The target is the Rieske (2Fe-2S) protein from Diaphorobacter.

Target sequence: MSDASTCPLSSLPSSSPSSPSSCLRAGRAADLAPGGRKLVFREGAEAILVMNIDGRFYALDNSCPHAGASIASGSCEGHSLSCPAHGLTFDVRSGQCTASPNLRIRTHDAQVTDGELIIRPNEP

Starting nanobody, numbered sequentially rather than by an antibody scheme: QVQLQESGGGLVQAGGSLRLSCAASGRTISYFEMGWFRQAPGKEREFVAAISLSGGSTKYVDSVKGRFTISRDNSKNTVYLEMNSLKPEDTAVYYCGASNWIGGSRGTERLYSYWGQGTQVTVSS

Here is the predicted structure of the unmutated complex.
Amino acid sequence: MSDASTCPLSSLPSSSPSSPSSCLRAGRAADLAPGGRKLVFREGAEAILVMNIDGRFYALDNSCPHAGASIASGSCEGHSLSCPAHGLTFDVRSGQCTASPNLRIRTHDAQVTDGELIIRPNEP
Amino acid sequence: QVQLQESGGGLVQAGGSLRLSCAASGRTISYFEMGWFRQAPGKEREFVAAISLSGGSTKYVDSVKGRFTISRDNSKNTVYLEMNSLKPEDTAVYYCGASNWIGGSRGTERLYSYWGQGTQVTVSS
């Protein structure tokens, strides 16, 4: 019942034929108001943090690349999300650390289809 | 994926105290806003208390303010409800819930996706 990891969506295109789980349902988009966040859990992979910033949805791995800490409670100003453990900041659009070109959080595609928030992970 | 198990319920006289625990397994509670709900016989489940991921923000239904305290210990993967000055009206099955929606309305039952089986609290006069 609470398995949110599988899209009932044979009609959506897959980015890879060998990757049958190419998207995740993250709930009703209307339930994730601007400034809101949600964690989407996956089997065998990092949870995905989904954020609504000014009406647009962003998705990124919930793991700071410095030490692996959760970023879900980090402060966010504009598109700059700060890791609560060490204060590193990342642009949620690209995943890029603002202070270091060598640090990046993997981002994923987030779109709204028929009012449902759909996440397409970028690790085929 | 997270399993929740409540404990600490029982029979207590009015004015007494109980401490409920909600032990989680399968996943750390540090990813969840946690809450307590209760259901008296023949009634709908109602919100009691909620606590943010960090524990820095709490919310209570008015009827328990000043008497109940929610807390969390992420290192023990456990949420607590300290219940003081208990009244017969507090008699109910108490449920622990977990929500992966962060920064939304705490206490909104439909946003809690994971639930324990409940623990009975009975307050006699």

All structures and changes in binding described here are computed predictions, not measurements.

The first variant makes the mutation Y31->N in the nanobody's CDR1 loop, where the tyrosine rests against the target's L39 and F41. Predicted binding is about the same, so the tyrosine stays. The asparagine keeps the L39 contact, loses F41 and hydrogen bonds to target S70, which may be an even trade.

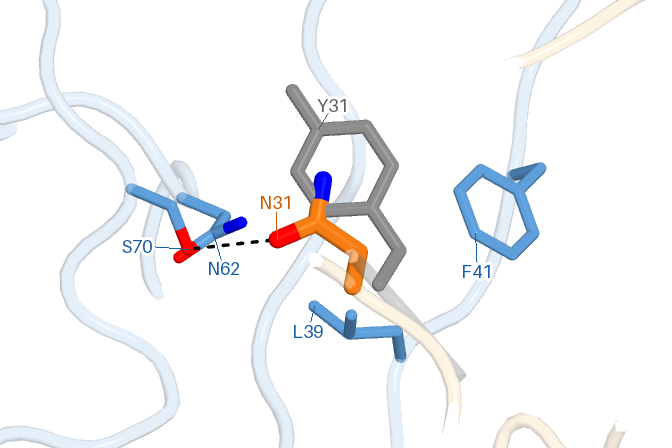
Y31->N, with the old side chain in gray, the new one in orange, and target residues L39, F41, N62 and S70 in blue. Here and below, any dashes link polar atoms that lie close in one sampled model; only those that persist from model to model count as bonds in the text.

In CDR3, G104->Q gives a side chain to a position with no steady hold on the target. The variant is a better predicted binder and becomes the best design so far. The glutamine hydrogen bonds to the backbone of target D31 and A33 and lies against L32, A33 and G36. It probably helps by reaching a surface that glycine cannot.

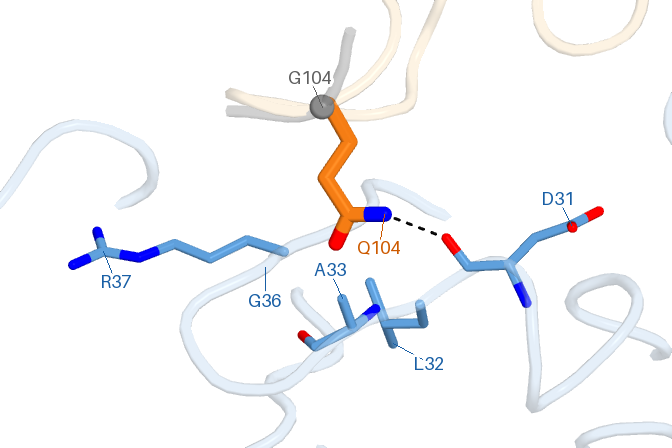
G104->Q beside target D31, L32, A33, G36 and R37.

Next, R27->L replaces a CDR1 arginine that leans on target F41, while E109->M changes a CDR3 residue with no lasting target contact. Together they are predicted to destabilize the complex, and both are dropped. Neither new side chain engages the target. The lost F41 contact is a plausible cause, though the two effects cannot be separated.

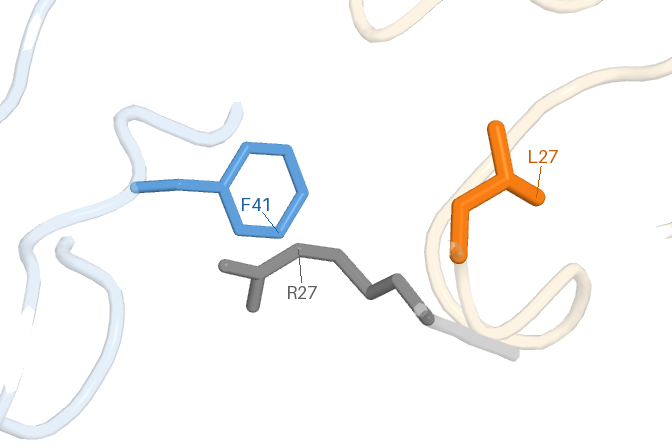
R27->L with target F41.

R110->Q and Y114->S both fall in CDR3. The arginine forms a salt bridge with target D31, and the tyrosine only grazes target F41. This pair makes a poorer predicted binder. Neither replacement holds a contact, and the missing charge pair is the likelier reason, although losing the tyrosine could also matter.

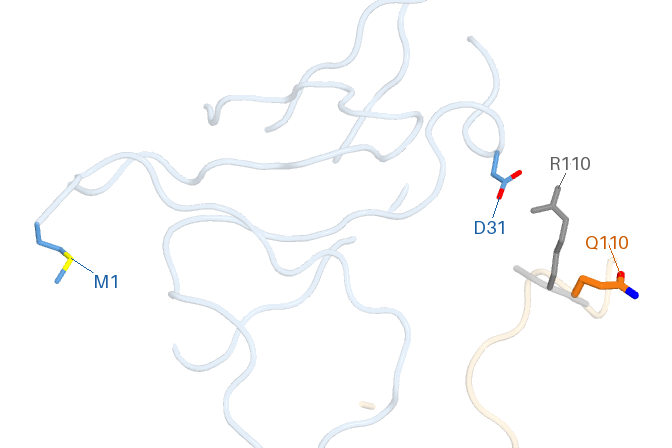
R110->Q with target M1 and D31.

W101->A removes a large CDR3 ring that sits against the target's G27, D31, L32 and K38. The mutation is predicted to destabilize the complex. Alanine just brushes target R37 and K38, and the binder's Q104 loses part of its grip too. The tryptophan seems both to cover target surface and to support the neighboring stretch of loop.

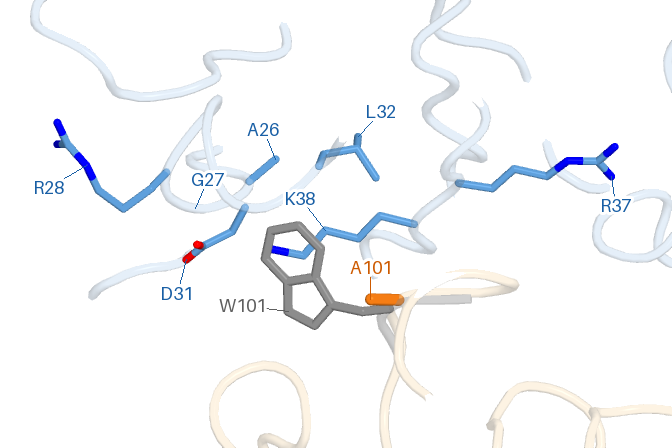
W101->A among target residues including G27, D31, L32, R37 and K38.

Another variant combines Y31->Q with S113->D. In the best design so far, Y31 touches target L39, F41 and S70, while S113 in CDR3 skims target S2. The predicted stability of the complex is essentially unchanged, and neither mutation is kept. Glutamine retains only L39, and the aspartate has no steady partner. As with asparagine, position 31 appears to manage without an aromatic ring.

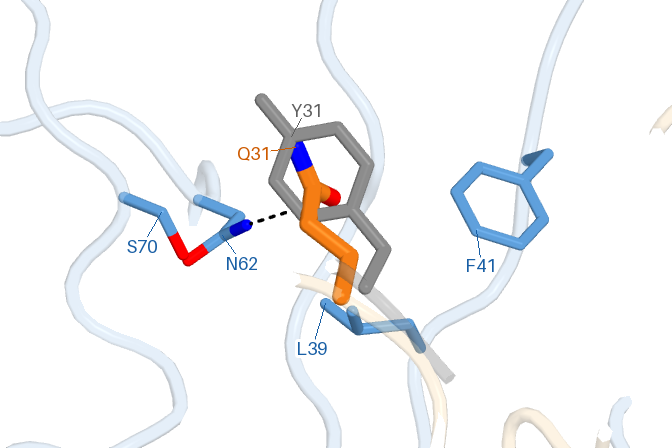
Y31->Q with target L39, F41, N62 and S70.

N100->L and Y112->T come together in CDR3. N100 nestles against target K38, L39 and F41, and hydrogen bonds to the L39 backbone through both its own backbone and its side chain. Y112 has no steady target contact. The result is a far poorer predicted binder, with no reliable pose from which to read contacts. Leucine cannot make the side-chain hydrogen bond, and Y112 might help shape the loop, so either change could be responsible.

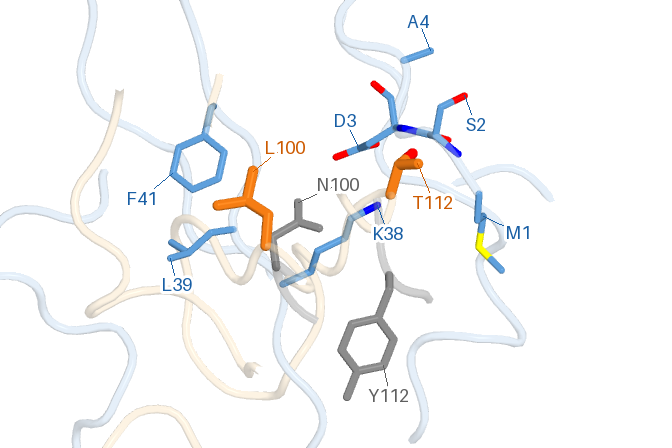
N100->L and Y112->T laid onto the earlier design's pose, near target residues including D3, K38, L39 and F41.

Q104->F puts an aromatic ring in place of the glutamine that bonds to the backbone of target D31 and A33. It is predicted to destabilize the complex severely, and the nanobody can no longer be placed with confidence. A rigid ring with no hydrogen bond donor may be a poor match for this exposed backbone.

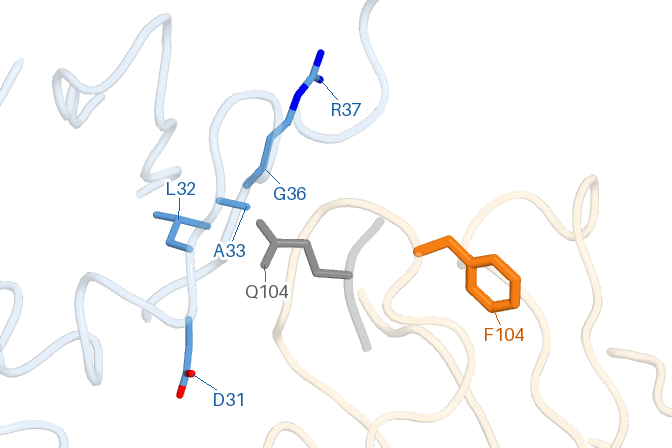
Q104->F laid onto the earlier design's pose, with target D31, L32, A33, G36 and R37.

L111->E changes a CDR3 leucine that lies against target D31. This variant is a much poorer predicted binder. No dependable bound arrangement emerges, but bringing a negative charge close to the acidic D31 would be expected to cause repulsion.

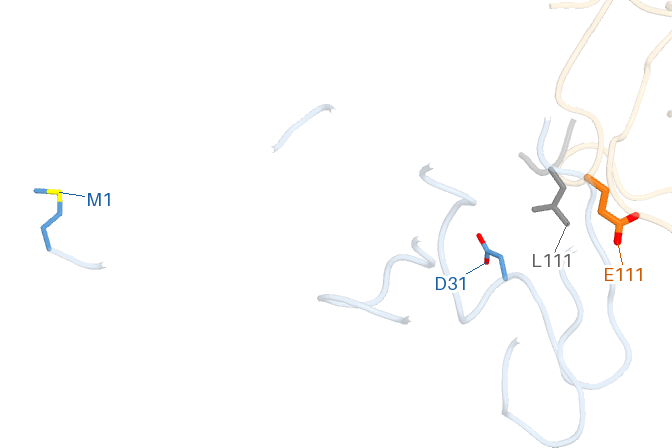
L111->E with target M1 and D31.

The next pair is N100->E and S105->Y. The asparagine sits on target K38, L39 and F41, while the serine, also in CDR3, makes no regular contact. The combination is predicted to stabilize the complex, and both mutations join Q104 in the best design so far. E100 keeps the backbone pairing with L39 and touches K38 and L39, while Y105 reaches target A33. An acid near the positive K38 may help, as may the added tyrosine surface, but neither is tested alone.

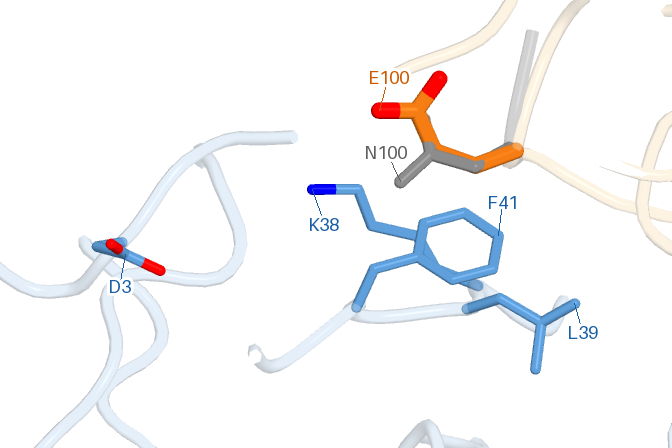
N100->E with target D3, K38, L39 and F41.

E100->Y then exchanges that glutamate, next to target K38 and L39, for a neutral ring. A poorer predicted binder results. The tyrosine preserves the backbone pairing, touches target L39 and F41 and hydrogen bonds to target D3, but leaves K38. Along the loop, the binder's Y105 takes over some contacts from Q104. The gains apparently do not make up for removing the acid beside K38.

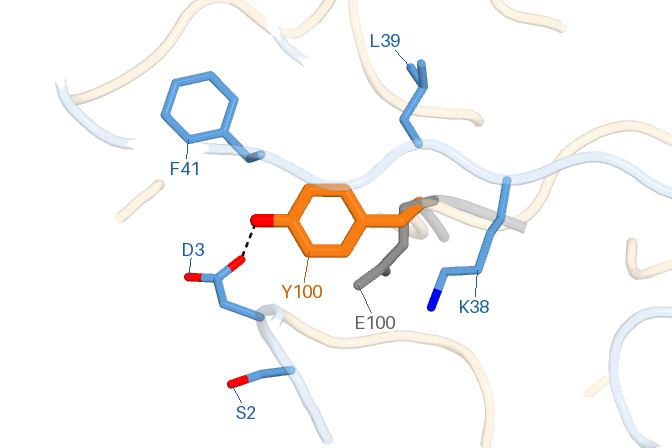
E100->Y with target S2, D3, K38, L39 and F41.

Back in CDR1, F32->L shrinks a side chain that meets target F41. This is predicted to destabilize the complex. Leucine still touches F41, the binder's E100 forms a salt bridge with target K38, and Y105 replaces Q104 in bonding to the target's D31 backbone. These contacts do not clearly explain the loss, though two aromatic rings may simply fit together better.

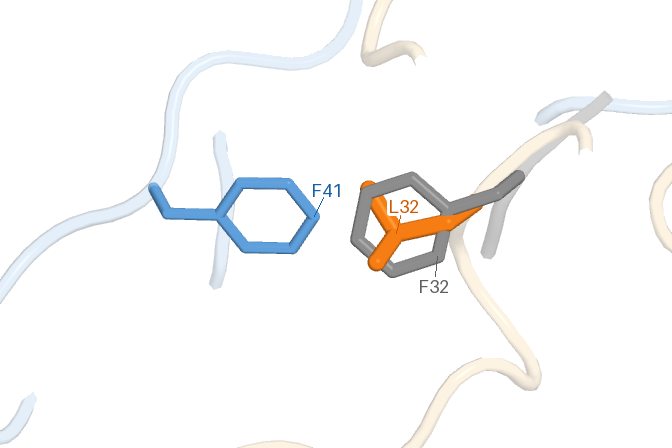
F32->L with target F41.

L111->E returns, now alongside E100 and Y105, with the leucine still resting on target D31. Once again the variant is a far poorer predicted binder with no trustworthy pose. Seeing this in both backgrounds supports the idea that an acid is unwelcome here, or that the leucine's packing is needed.

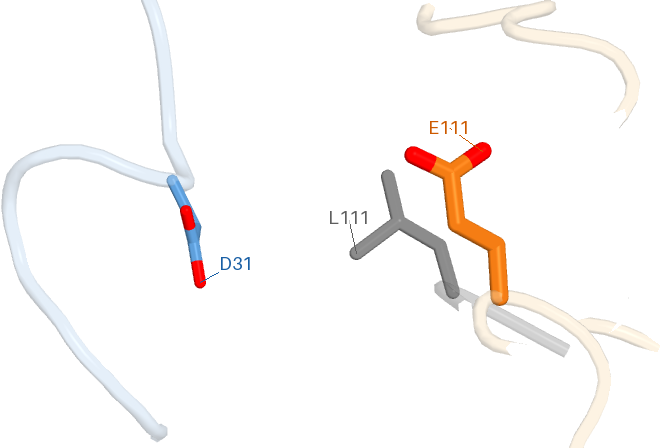
L111->E with target D31.

T28->S removes a methyl group from a CDR1 residue that has no steady contact with the target. The variant is a better predicted binder, so S28 is carried forward. The serine makes no steady contact either. Over in CDR3, Y105 gains hydrogen bonds to the backbone of target D31 and A33 and touches L32, while Q104 lets go of D31, L32 and G36. A similar shift accompanied E100->Y, so the contacts alone do not account for the gain.

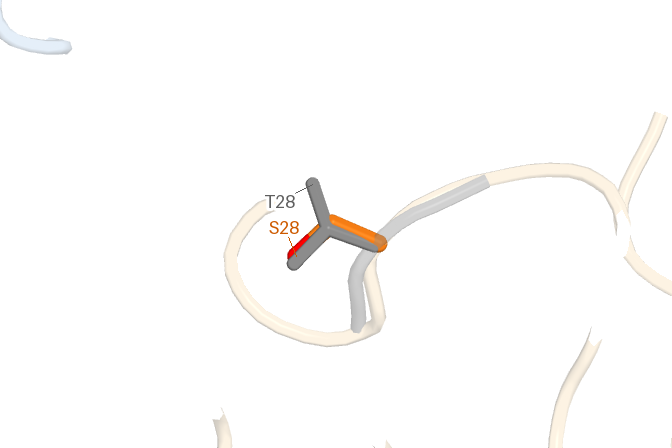
T28->S, with no target residue close enough to be drawn.

E100->R reverses the charge of a residue that now lies against target K38 and F41 and pairs with the L39 backbone. The mutation is predicted to destabilize the complex greatly. Arginine keeps those contacts and adds target D3, to which the binder's Y114 also gains a hydrogen bond. However, its positive charge sits close to K38, and that repulsion probably outweighs the extra contact.

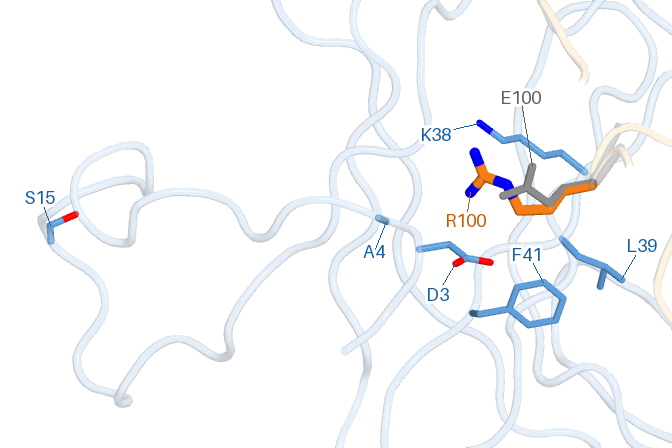
E100->R with target residues including D3, K38, L39 and F41.

W101->K swaps the ring covering target D31, L32 and K38 for a flexible, positive side chain. That gives a much poorer predicted binder. The lysine ends up near K38, and the binder's Y105 loses much of its hold, even as E100 gains a salt bridge to K38. Repulsion on top of lost packing would explain why lysine costs more than alanine did.

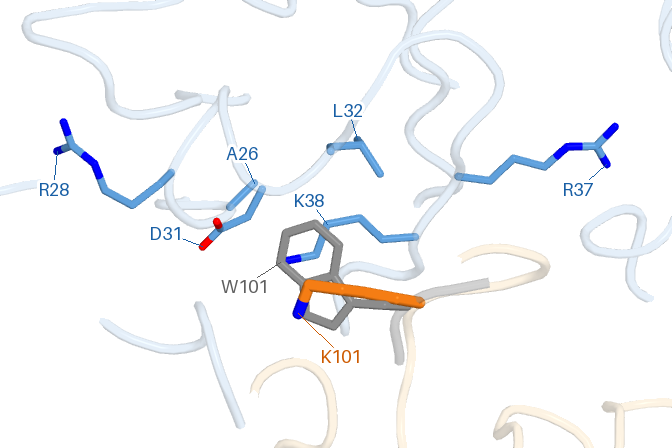
W101->K among target residues including D31, L32, R37 and K38.

R110->K keeps the positive charge at the position that forms a salt bridge with target D31. The swap is predicted to destabilize the complex sharply. Lysine still makes the bridge, and the only contact lost is between binder E100 and target F41, which hardly explains so large an effect. Arginine's reach and its broad, flat charged group may matter here.

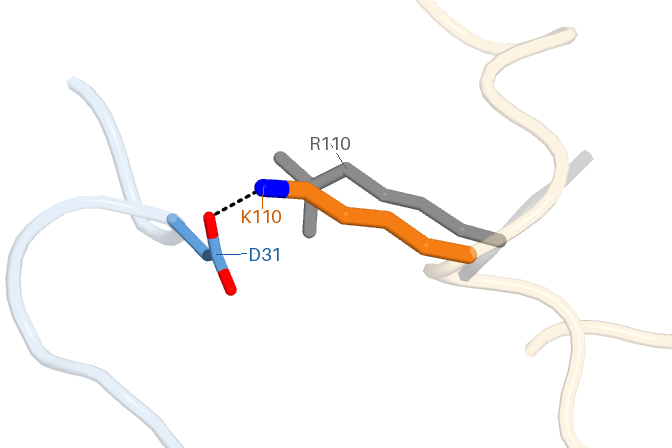
R110->K with target D31.

R27->N shortens the CDR1 side chain that lies along target F41. The variant is a poorer predicted binder and is set aside. Asparagine scarcely reaches the ring. Since leucine also lost this contact, arginine's length or its ability to stack on an aromatic face may be what counts.

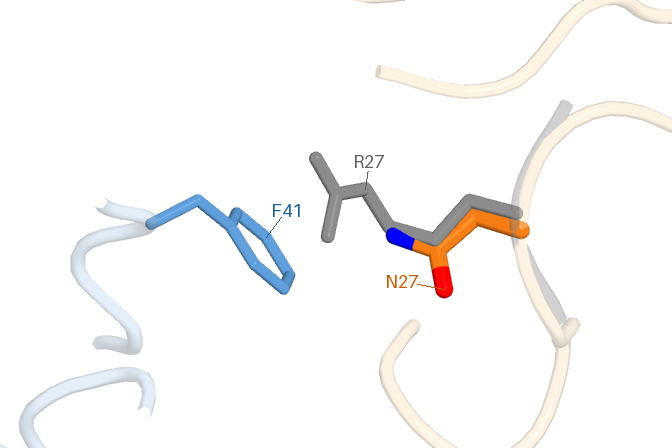
R27->N with target F41.

The best design overall carries T28->S, N100->E, G104->Q and S105->Y. It is a far better predicted binder than the starting nanobody, and its interface is modelled with confidence.

Final sequence: QVQLQESGGGLVQAGGSLRLSCAASGRSISYFEMGWFRQAPGKEREFVAAISLSGGSTKYVDSVKGRFTISRDNSKNTVYLEMNSLKPEDTAVYYCGASEWIGQYRGTERLYSYWGQGTQVTVSS

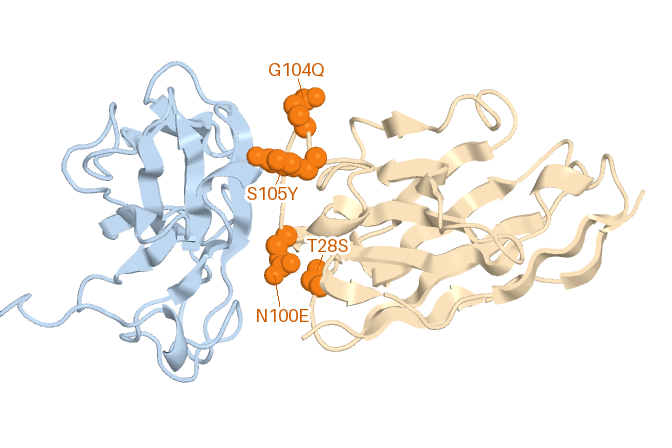
The whole final complex, with the target in pale blue, the binder in pale orange and the side chains that differ from the start as orange spheres.

Against this target, the predictions favor a binder whose CDR3 pairs backbone to backbone with the R37 to L39 strand, here through E100 and I102. Around that pairing they prefer an acid at binder position 100 near target K38, a tryptophan at 101 across target D31, L32 and K38, and an arginine at 110 for the salt bridge to D31. The backbone of target D31 and A33 suits a side-chain hydrogen bond donor, supplied first by Q104 and finally by Y105. Target F41 is best served by the binder's long R27 and aromatic F32, while binder position 31 tolerates polar amides. Serine is favored over threonine at 28, for no clear structural reason.

The predictions argue against positive charges at binder positions 100 and 101, an acid in place of L111, and phenylalanine at 104. They also disfavor the seemingly conservative R110->K and F32->L, which keep their target contacts yet weaken predicted binding.